Biochemist: The target is a MoaD/ThiS family protein from the Terrabacteria group, possibly just one domain: MQVRVRLVAGLSQLAGRPRLELRLEDGATVDDLLRQLGDAHPTLKPGLPSALPVVAGSHARRDQPLHDGDEVSLLSPVAGGAGPTEGGHEWR

The starting antibody Fv, numbered sequentially along each chain, is: VH: QVHLVQSGSELKKPGASVKVSCKASGYSIKKKQVKWVRQAPGQGLEWMGWIFPKIGKLAYAQGFTGRFVFSLDTSVDTAFLEISSLKTEDTGIYYCATIMRKIRDPRRNRSENEYVWGRGTLVTVSS VL: QSVLTQPPSASGTPGQSVNISCSGSSSNVEDYDIYWYQQLPGTAPKLLIYRNNQHQSGVPDRFSGSKSDTSASLAISGLRSEDEADYYCATEEDAFTIKLFGGGTKLTVL

Structure prediction before any mutation:
Amino acid sequence: MQVRVRLVAGLSQLAGRPRLELRLEDGATVDDLLRQLGDAHPTLKPGLPSALPVVAGSHARRDQPLHDGDEVSLLSPVAGGAGPTEGGHEWR
Amino acid sequence: QVHLVQSGSELKKPGASVKVSCKASGYSIKKKQVKWVRQAPGQGLEWMGWIFPKIGKLAYAQGFTGRFVFSLDTSVDTAFLEISSLKTEDTGIYYCATIMRKIRDPRRNRSENEYVWGRGTLVTVSS
Amino acid sequence: QSVLTQPPSASGTPGQSVNISCSGSSSNVEDYDIYWYQQLPGTAPKLLIYRNNQHQSGVPDRFSGSKSDTSASLAISGLRSEDEADYYCATEEDAFTIKLFGGGTKLTVL
Repeated sequence: MQVRVRLVAGLSQLAGRPRLELRLEDGATVDDLLRQLGDAHPTLKPGLPSALPVVAGSHARRDQPLHDGDEVSLLSPVAGGAGPTEGGHEWR
Repeated sequence: QVHLVQSGSELKKPGASVKVSCKASGYSIKKKQVKWVRQAPGQGLEWMGWIFPKIGKLAYAQGFTGRFVFSLDTSVDTAFLEISSLKTEDTGIYYCATIMRKIRDPRRNRSENEYVWGRGTLVTVSS
Repeated sequence: QSVLTQPPSASGTPGQSVNISCSGSSSNVEDYDIYWYQQLPGTAPKLLIYRNNQHQSGVPDRFSGSKSDTSASLAISGLRSEDEADYYCATEEDAFTIKLFGGGTKLTVL
């Protein structure tokens, strides 16, 4: 299945891009996505354990299964503290 | 069915305040991010920002810091937009919106996001 | 500052095709997905196209989206009088970042 990852603030800066696409095995969870993302993008690895995953405007659990076409936004408190966003303000 | 029910039109004078409500129906407002959009007369859409109750975060777009306040009352599943020290340029339609995840394929092979919008609240500020 | 530029108006006759452009920099068009919204008079916006070229459920096939480099386009074939509306492109960056809308295009069906 194909899943899109949107990197917020500091994670986006570390990856050098605001988003990525990943191919995951069917039945993969958010935790599987984070593991595969860290393997594919080592610069993100330090921020991923503390990342806050959001799917469709809801906080997603790490054991939550993903579906083909899902979009997962990732915010890391460590990497995404006061970082800038286009057209937006810092998190509060 | 998921609905966002917004409060009725407001007519205000410059310097007053207004509080626009956005009541969630069919889901708990504390579980979902709420986004706010403004549309001035004869102009385009502007994202104002969002509030995300579950994670305790909010953000305001540039130009909406200061006089614009997002808040919630989860006991009545209602989001609020308050605008203080109203100016004539605050005249416009104010929308609330949320995102719902839908299964596009009946066999649940694919998901898509469906955006749910309120009908809008007209705020008119004139002297 | 990121800006999405649309023509302020477009027109066509029933049965024809029309294209509405959405232009920006590589940082706000090439690197991001483009979404297209339709707004009928007096109503809230309705999503037509997500992720550059994907139809939202219930959107007719005569609406299509495309993107290349720093530009995106909404094509409407088989134009109908009910297609007369305002059309907005937008970026969809992430759940935490504020979206950017284009200035809108008023489509007139003559």

Structural biologist: Every structure and binding outcome here is predicted from models, not measured.

Biochemist: Is VL serine 27 to arginine, with VL tyrosine 35 to arginine, an upgrade?

Structural biologist: No, a predicted downgrade. In CDR-L1, position 27 makes no lasting contact either way. VL Tyr35 hydrogen-bonds to target Glu71, whereas the arginine finds no stable partner despite its complementary charge. Losing that bond may be the cost.

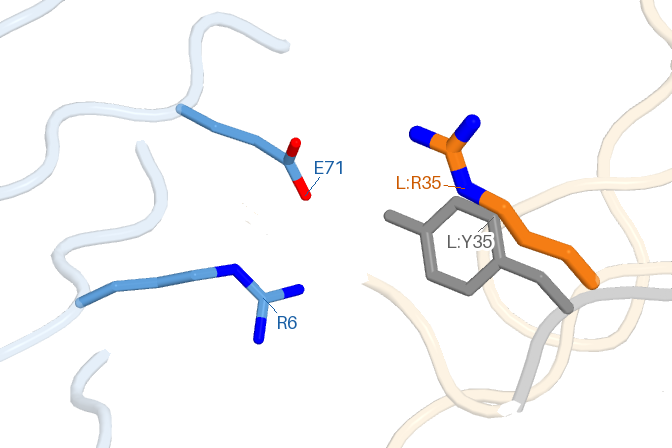
VL tyrosine 35 to arginine near target Arg6 and Glu71, with the old side chain gray, the new orange and target residues blue. The close-ups each come from a single predicted structure, whose polar contacts are dashed; the discussion ignores those that don't recur across predictions.

Biochemist: Which way does binding move with VH lysine 57 to tyrosine and VL arginine 51 to isoleucine?

Structural biologist: Downward, in the prediction. In CDR-H2, the lysine only grazes target Trp91, while tyrosine rests against target Leu75. But in CDR-L2, isoleucine cannot keep the arginine's salt bridge to target Glu71 or hydrogen bond to target Gly69, which may outweigh the new packing.

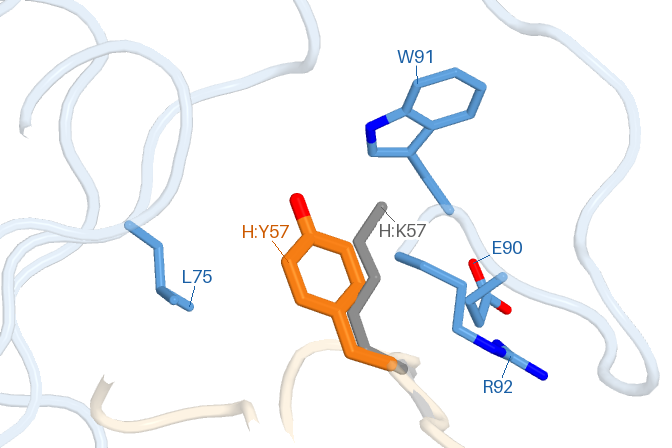
VH lysine 57 to tyrosine, with target Leu75 and Trp91.

Biochemist: Do VH glycine 56 to asparagine and VL aspartate 33 to asparagine hold the target more firmly?

Structural biologist: No, far less firmly by prediction, and no reliable complex emerges. VL Asp33 in CDR-L1 forms salt bridges with target Arg4, Arg6 and Arg19, which neutral asparagine cannot. VH Gly56 only brushes target Arg92, though CDR-H2 may need its flexibility.

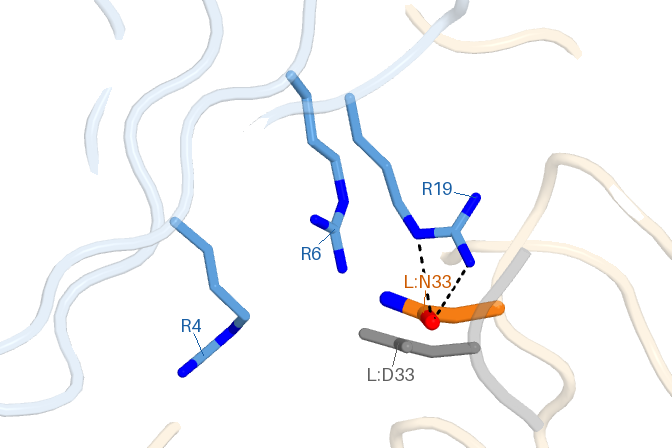
VL aspartate 33 to asparagine, with target Arg4, Arg6 and Arg19.

Biochemist: Would VH phenylalanine 52 to leucine, with VL aspartate 33 to valine, make a stronger or weaker binder?

Structural biologist: Weaker, as modelled, again without a trustworthy placement. The VH Phe52 ring in CDR-H2 covers target Val54, Gly57 and Ser58, and leucine offers less surface. Both variants neutralizing VL Asp33 fare worse, suggesting its charge matters, though neither isolates it.

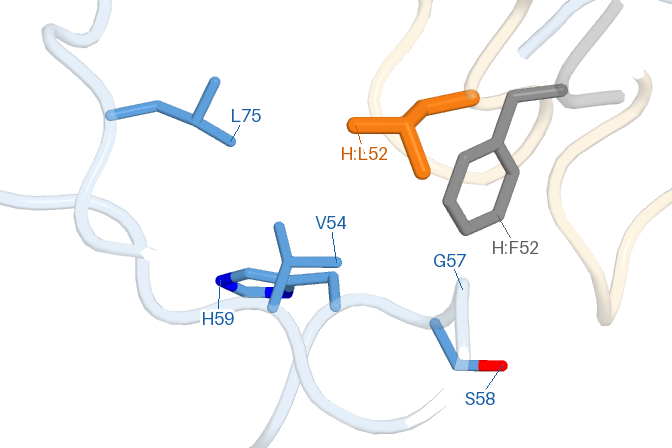
VH phenylalanine 52 to leucine, with target Val54, Gly57 and Ser58.

Biochemist: Do VH lysine 31 to glutamate and VH lysine 57 to methionine strengthen binding?

Structural biologist: Yes, predicted binding strengthens, and this becomes the working design. Position 31 in CDR-H1 hydrogen-bonds to target Ser58 through its backbone, so the bond survives charge reversal. VH Met57 nestles against target Leu75, Gly88 and His89. A flexible, nonpolar side chain plausibly suits that patch, though either replacement could contribute.

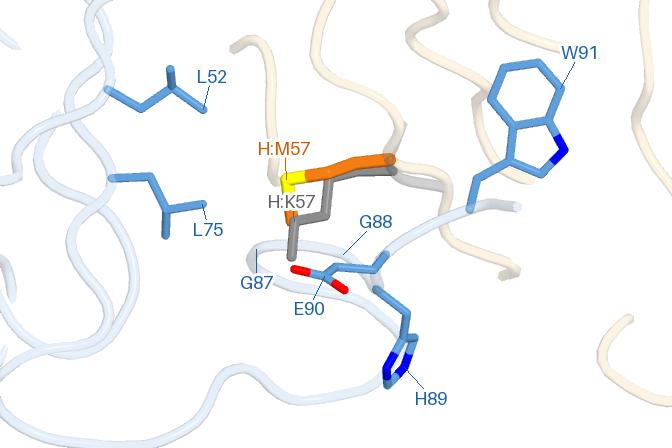
VH lysine 57 to methionine, with target Leu75, Gly88 and His89.

Biochemist: Do VH proline 53 to glycine and VL tyrosine 32 to glycine undermine the working design?

Structural biologist: Yes, they are predicted to. VL Tyr32 in CDR-L1 leans on target Pro18, while glycine merely skims target Arg19. VH Pro53 hardly reaches target Trp91, but may brace CDR-H2. The salt bridge from VL Arg51 to target Glu71 also disappears.

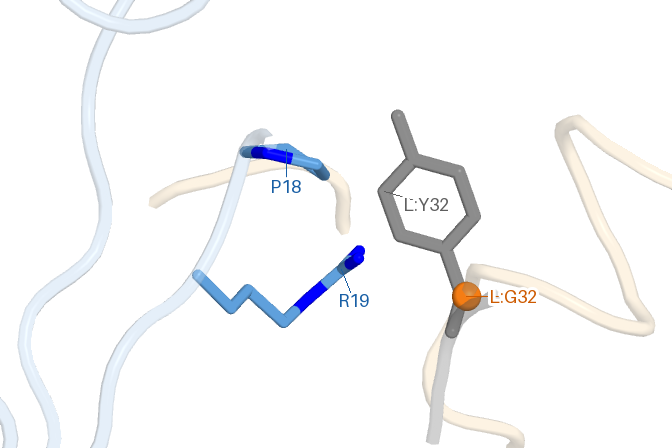
VL tyrosine 32 to glycine, with target Pro18 and Arg19.

Biochemist: Is VH isoleucine 99 to lysine, with VL threonine 97 to alanine, an upgrade?

Structural biologist: No, a computed downgrade. Both isoleucine and lysine contact target Ala56 from CDR-H3, and VL Thr97 in CDR-L3 has only faint contacts to lose. The contacts explain little, though a charge beside nonpolar alanine may be unfavorable.

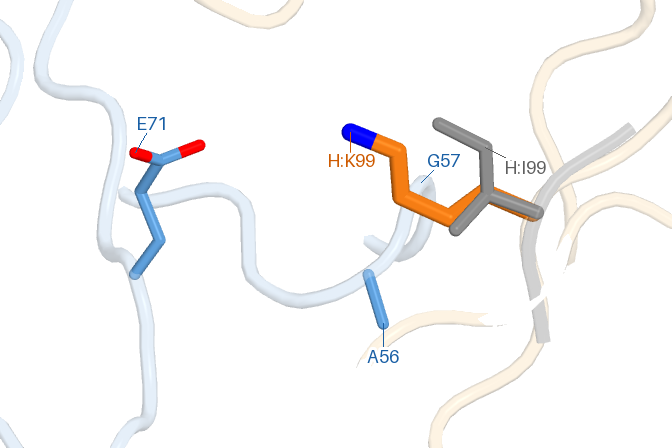
VH isoleucine 99 to lysine, with target Ala56 and Gly57.

Biochemist: Where does binding go with VH arginine 101 to asparagine and VH arginine 110 to isoleucine?

Structural biologist: Downward, the model predicts. These CDR-H3 arginines form salt bridges with target Asp70 and Asp68, respectively. VH Asn101 still hydrogen-bonds to target Asp70 but loses target Val55 and His67, and VH Ile110 scarcely meets target Asp68. This acidic loop seems to prefer long, positive side chains.

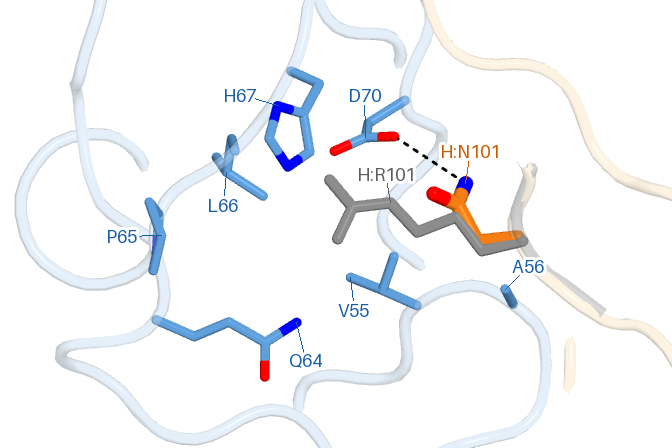
VH arginine 101 to asparagine, with target Val55, Ala56, His67 and Asp70.

Biochemist: Is the target held more firmly with VH lysine 32 to isoleucine and VL glutamate 93 to leucine?

Structural biologist: No, the predicted hold is far weaker. VH Lys32 in CDR-H1 hydrogen-bonds to target Ser58 and the target Ala56 backbone, which isoleucine's side chain cannot do. VL Glu93 in CDR-L3 loses only a glancing contact with target Glu71, making the lysine the likelier explanation.

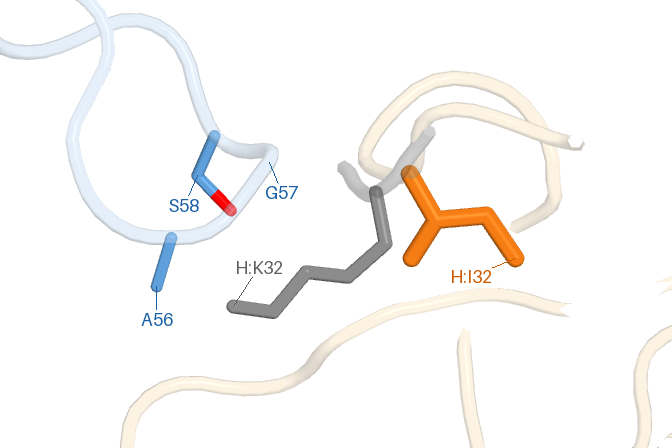
VH lysine 32 to isoleucine, with target Ala56, Gly57 and Ser58.

Biochemist: Stronger or weaker with VL phenylalanine 96 to histidine and VL isoleucine 98 to valine?

Structural biologist: Weaker, by prediction. In CDR-L3, VL Phe96 lies across target Val8, Leu52, Val54, Ser73 and Leu75, while VL Ile98 meets target Thr85. Neither replacement keeps a stable contact. Histidine is probably too polar for this largely hydrophobic face.

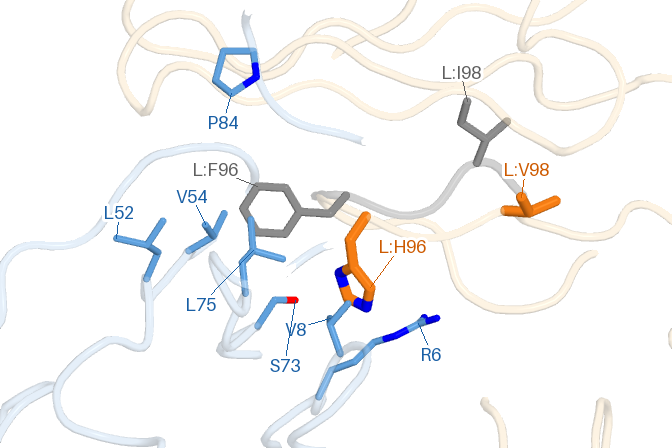
VL phenylalanine 96 to histidine and isoleucine 98 to valine, with target Val8, Val54 and Leu75.

Biochemist: Do VH arginine 104 to proline and VL tyrosine 32 to glycine strengthen binding?

Structural biologist: Yes, modelled binding strengthens, and both enter the working design. VL Gly32 again gives up target Pro18, so that contact appears dispensable. VH position 104 has no persistent contact before or after, but proline may reshape or stiffen CDR-H3: VH Asn113 now meets target Ala56, although the loop loses some other packing. The cause remains uncertain.

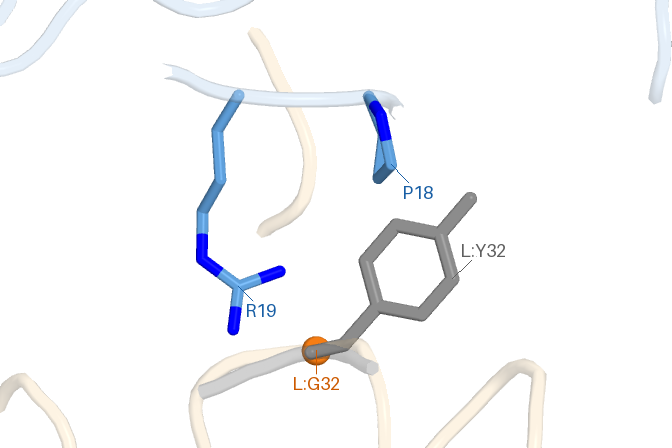
VL tyrosine 32 to glycine, beside target Pro18 and Arg19.

Biochemist: Do VH lysine 32 to asparagine and VH asparagine 109 to proline undermine the working design?

Structural biologist: Yes, severely, in the prediction. The shorter VH Asn32 keeps the hydrogen bond to target Ala56 but loses target Ser58, again hinting that lysine's reach matters. Position 109 only grazes the target either way, although proline could distort CDR-H3.

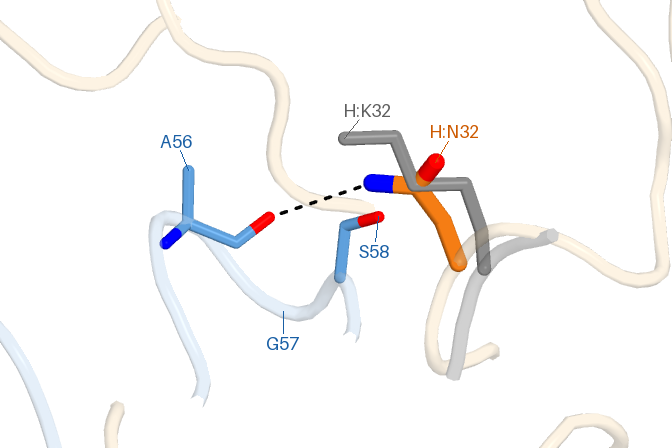
VH lysine 32 to asparagine, with target Ala56 and Ser58.

Biochemist: Is VH asparagine 113 to glutamate, with VL alanine 95 to valine, an upgrade?

Structural biologist: No, a large predicted downgrade. VH Glu113 keeps the contact with target Ala56 but adds charge there. In CDR-L3, VL Ala95 touches target Val54 and hydrogen-bonds through its backbone to target Ser73. Valine merely rests against that serine, perhaps because its branching crowds the site.

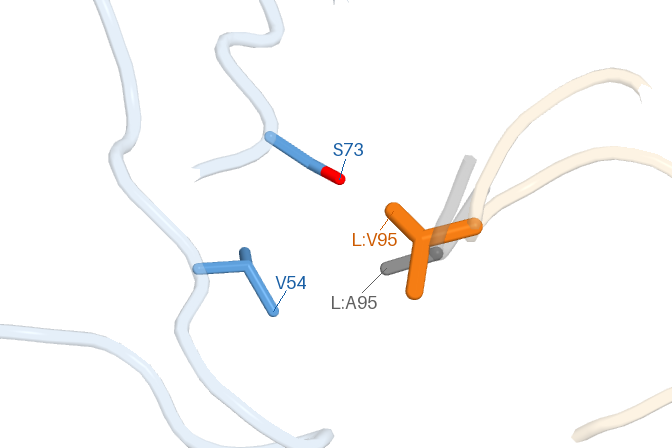
VL alanine 95 to valine, with target Val54 and Ser73.

Biochemist: Which direction does binding take with VL arginine 51 to tyrosine and VL glutamate 92 to tryptophan?

Structural biologist: Sharply downward, as computed, with no dependable complex to inspect. Beforehand, VL Arg51 hydrogen-bonds to target Gly69, and the backbone of VL Glu92 in CDR-L3 to target Arg6. The bulky rings may not fit, and tryptophan removes a negative charge near the target's arginines.

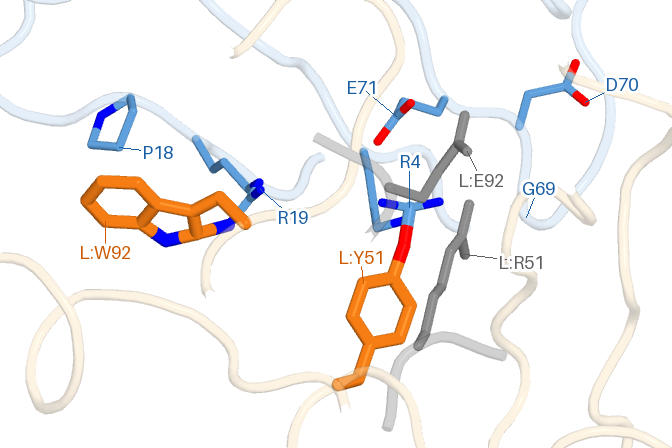
VL arginine 51 to tyrosine and glutamate 92 to tryptophan, with target Arg4, Gly69 and Glu71.

Biochemist: Do VH isoleucine 103 to leucine and VL arginine 51 to tryptophan bind the target more firmly?

Structural biologist: No, less firmly, by prediction. VH Leu103 in CDR-H3 meets target His67 more fully. VL Trp51 removes a like-charge pairing with target Arg4 and hydrogen-bonds to target Glu71, though the bond to target Gly69 goes. These mostly favorable contacts don't explain the decline.

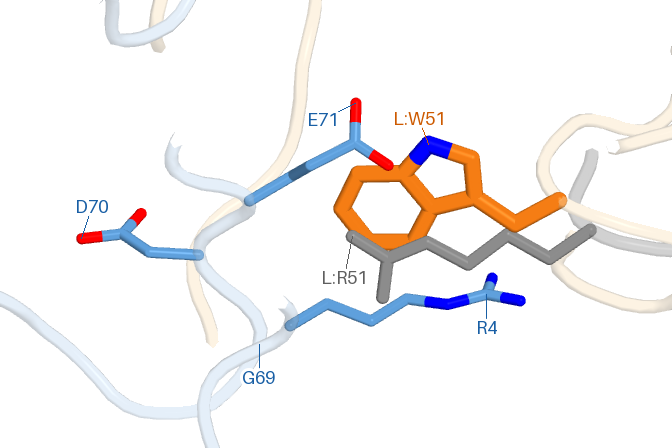
VL arginine 51 to tryptophan, with target Arg4, Gly69 and Glu71.

Biochemist: Would VH methionine 57 to valine, with VH leucine 58 to lysine, be stronger or weaker?

Structural biologist: Weaker, the model suggests. Valine keeps target Trp91 but seems too short to reach target Leu75. Next along CDR-H2, VH Leu58 packs against target Glu90 and pairs with its backbone. Lysine loses both interactions and meets target Gly87 instead.

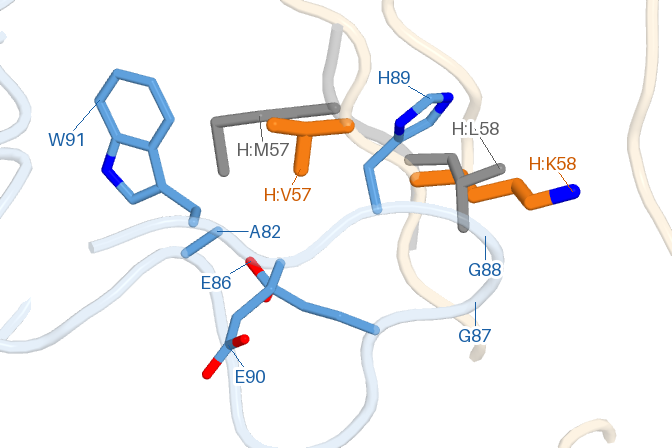
VH methionine 57 to valine and leucine 58 to lysine, with target Gly87, Glu90 and Trp91.

Biochemist: Which design is best overall?

Structural biologist: The one carrying VH Glu31, VH Met57, VH Pro104 and VL Gly32. Its predicted binding is far better than the starting design's, with moderate confidence in the interface: VH: QVHLVQSGSELKKPGASVKVSCKASGYSIKEKQVKWVRQAPGQGLEWMGWIFPKIGMLAYAQGFTGRFVFSLDTSVDTAFLEISSLKTEDTGIYYCATIMRKIPDPRRNRSENEYVWGRGTLVTVSS VL: QSVLTQPPSASGTPGQSVNISCSGSSSNVEDGDIYWYQQLPGTAPKLLIYRNNQHQSGVPDRFSGSKSDTSASLAISGLRSEDEADYYCATEEDAFTIKLFGGGTKLTVL

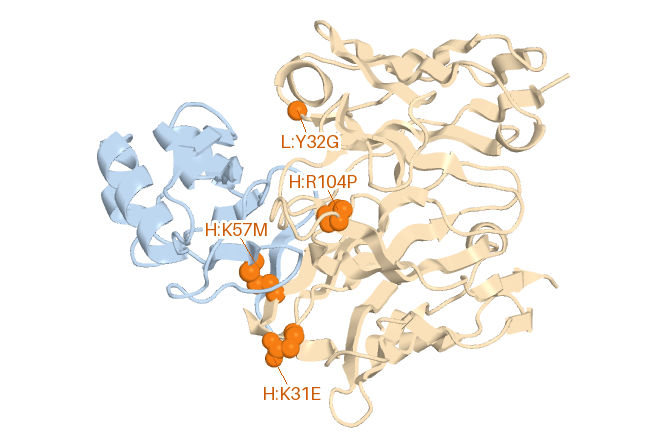
The final complex, with target pale blue, binder pale orange and side chains differing from the start as orange spheres.

Biochemist: What does this target want from a binder?

Structural biologist: The predictions favor nonpolar cover for the face around target Val54 and Leu75: aromatic VH Phe52 and VL Phe96, small VL Ala95, and long, flexible VH Met57. Beside it, VH Leu58 pairs with the target Glu90 backbone.

They also favor matched polar partners: negative VL Asp33 against target Arg4 and Arg6, positive VH Arg101 against target Asp70, and long hydrogen-bond donors at VH Lys32 for target Ala56 and Ser58, and VL Arg51 for target Gly69.

They disfavor neutralizing those residues, adding charge at VH positions 99 or 113, and enlarging VL Ala95. Because every variant pairs replacements, each single-position preference remains an inference.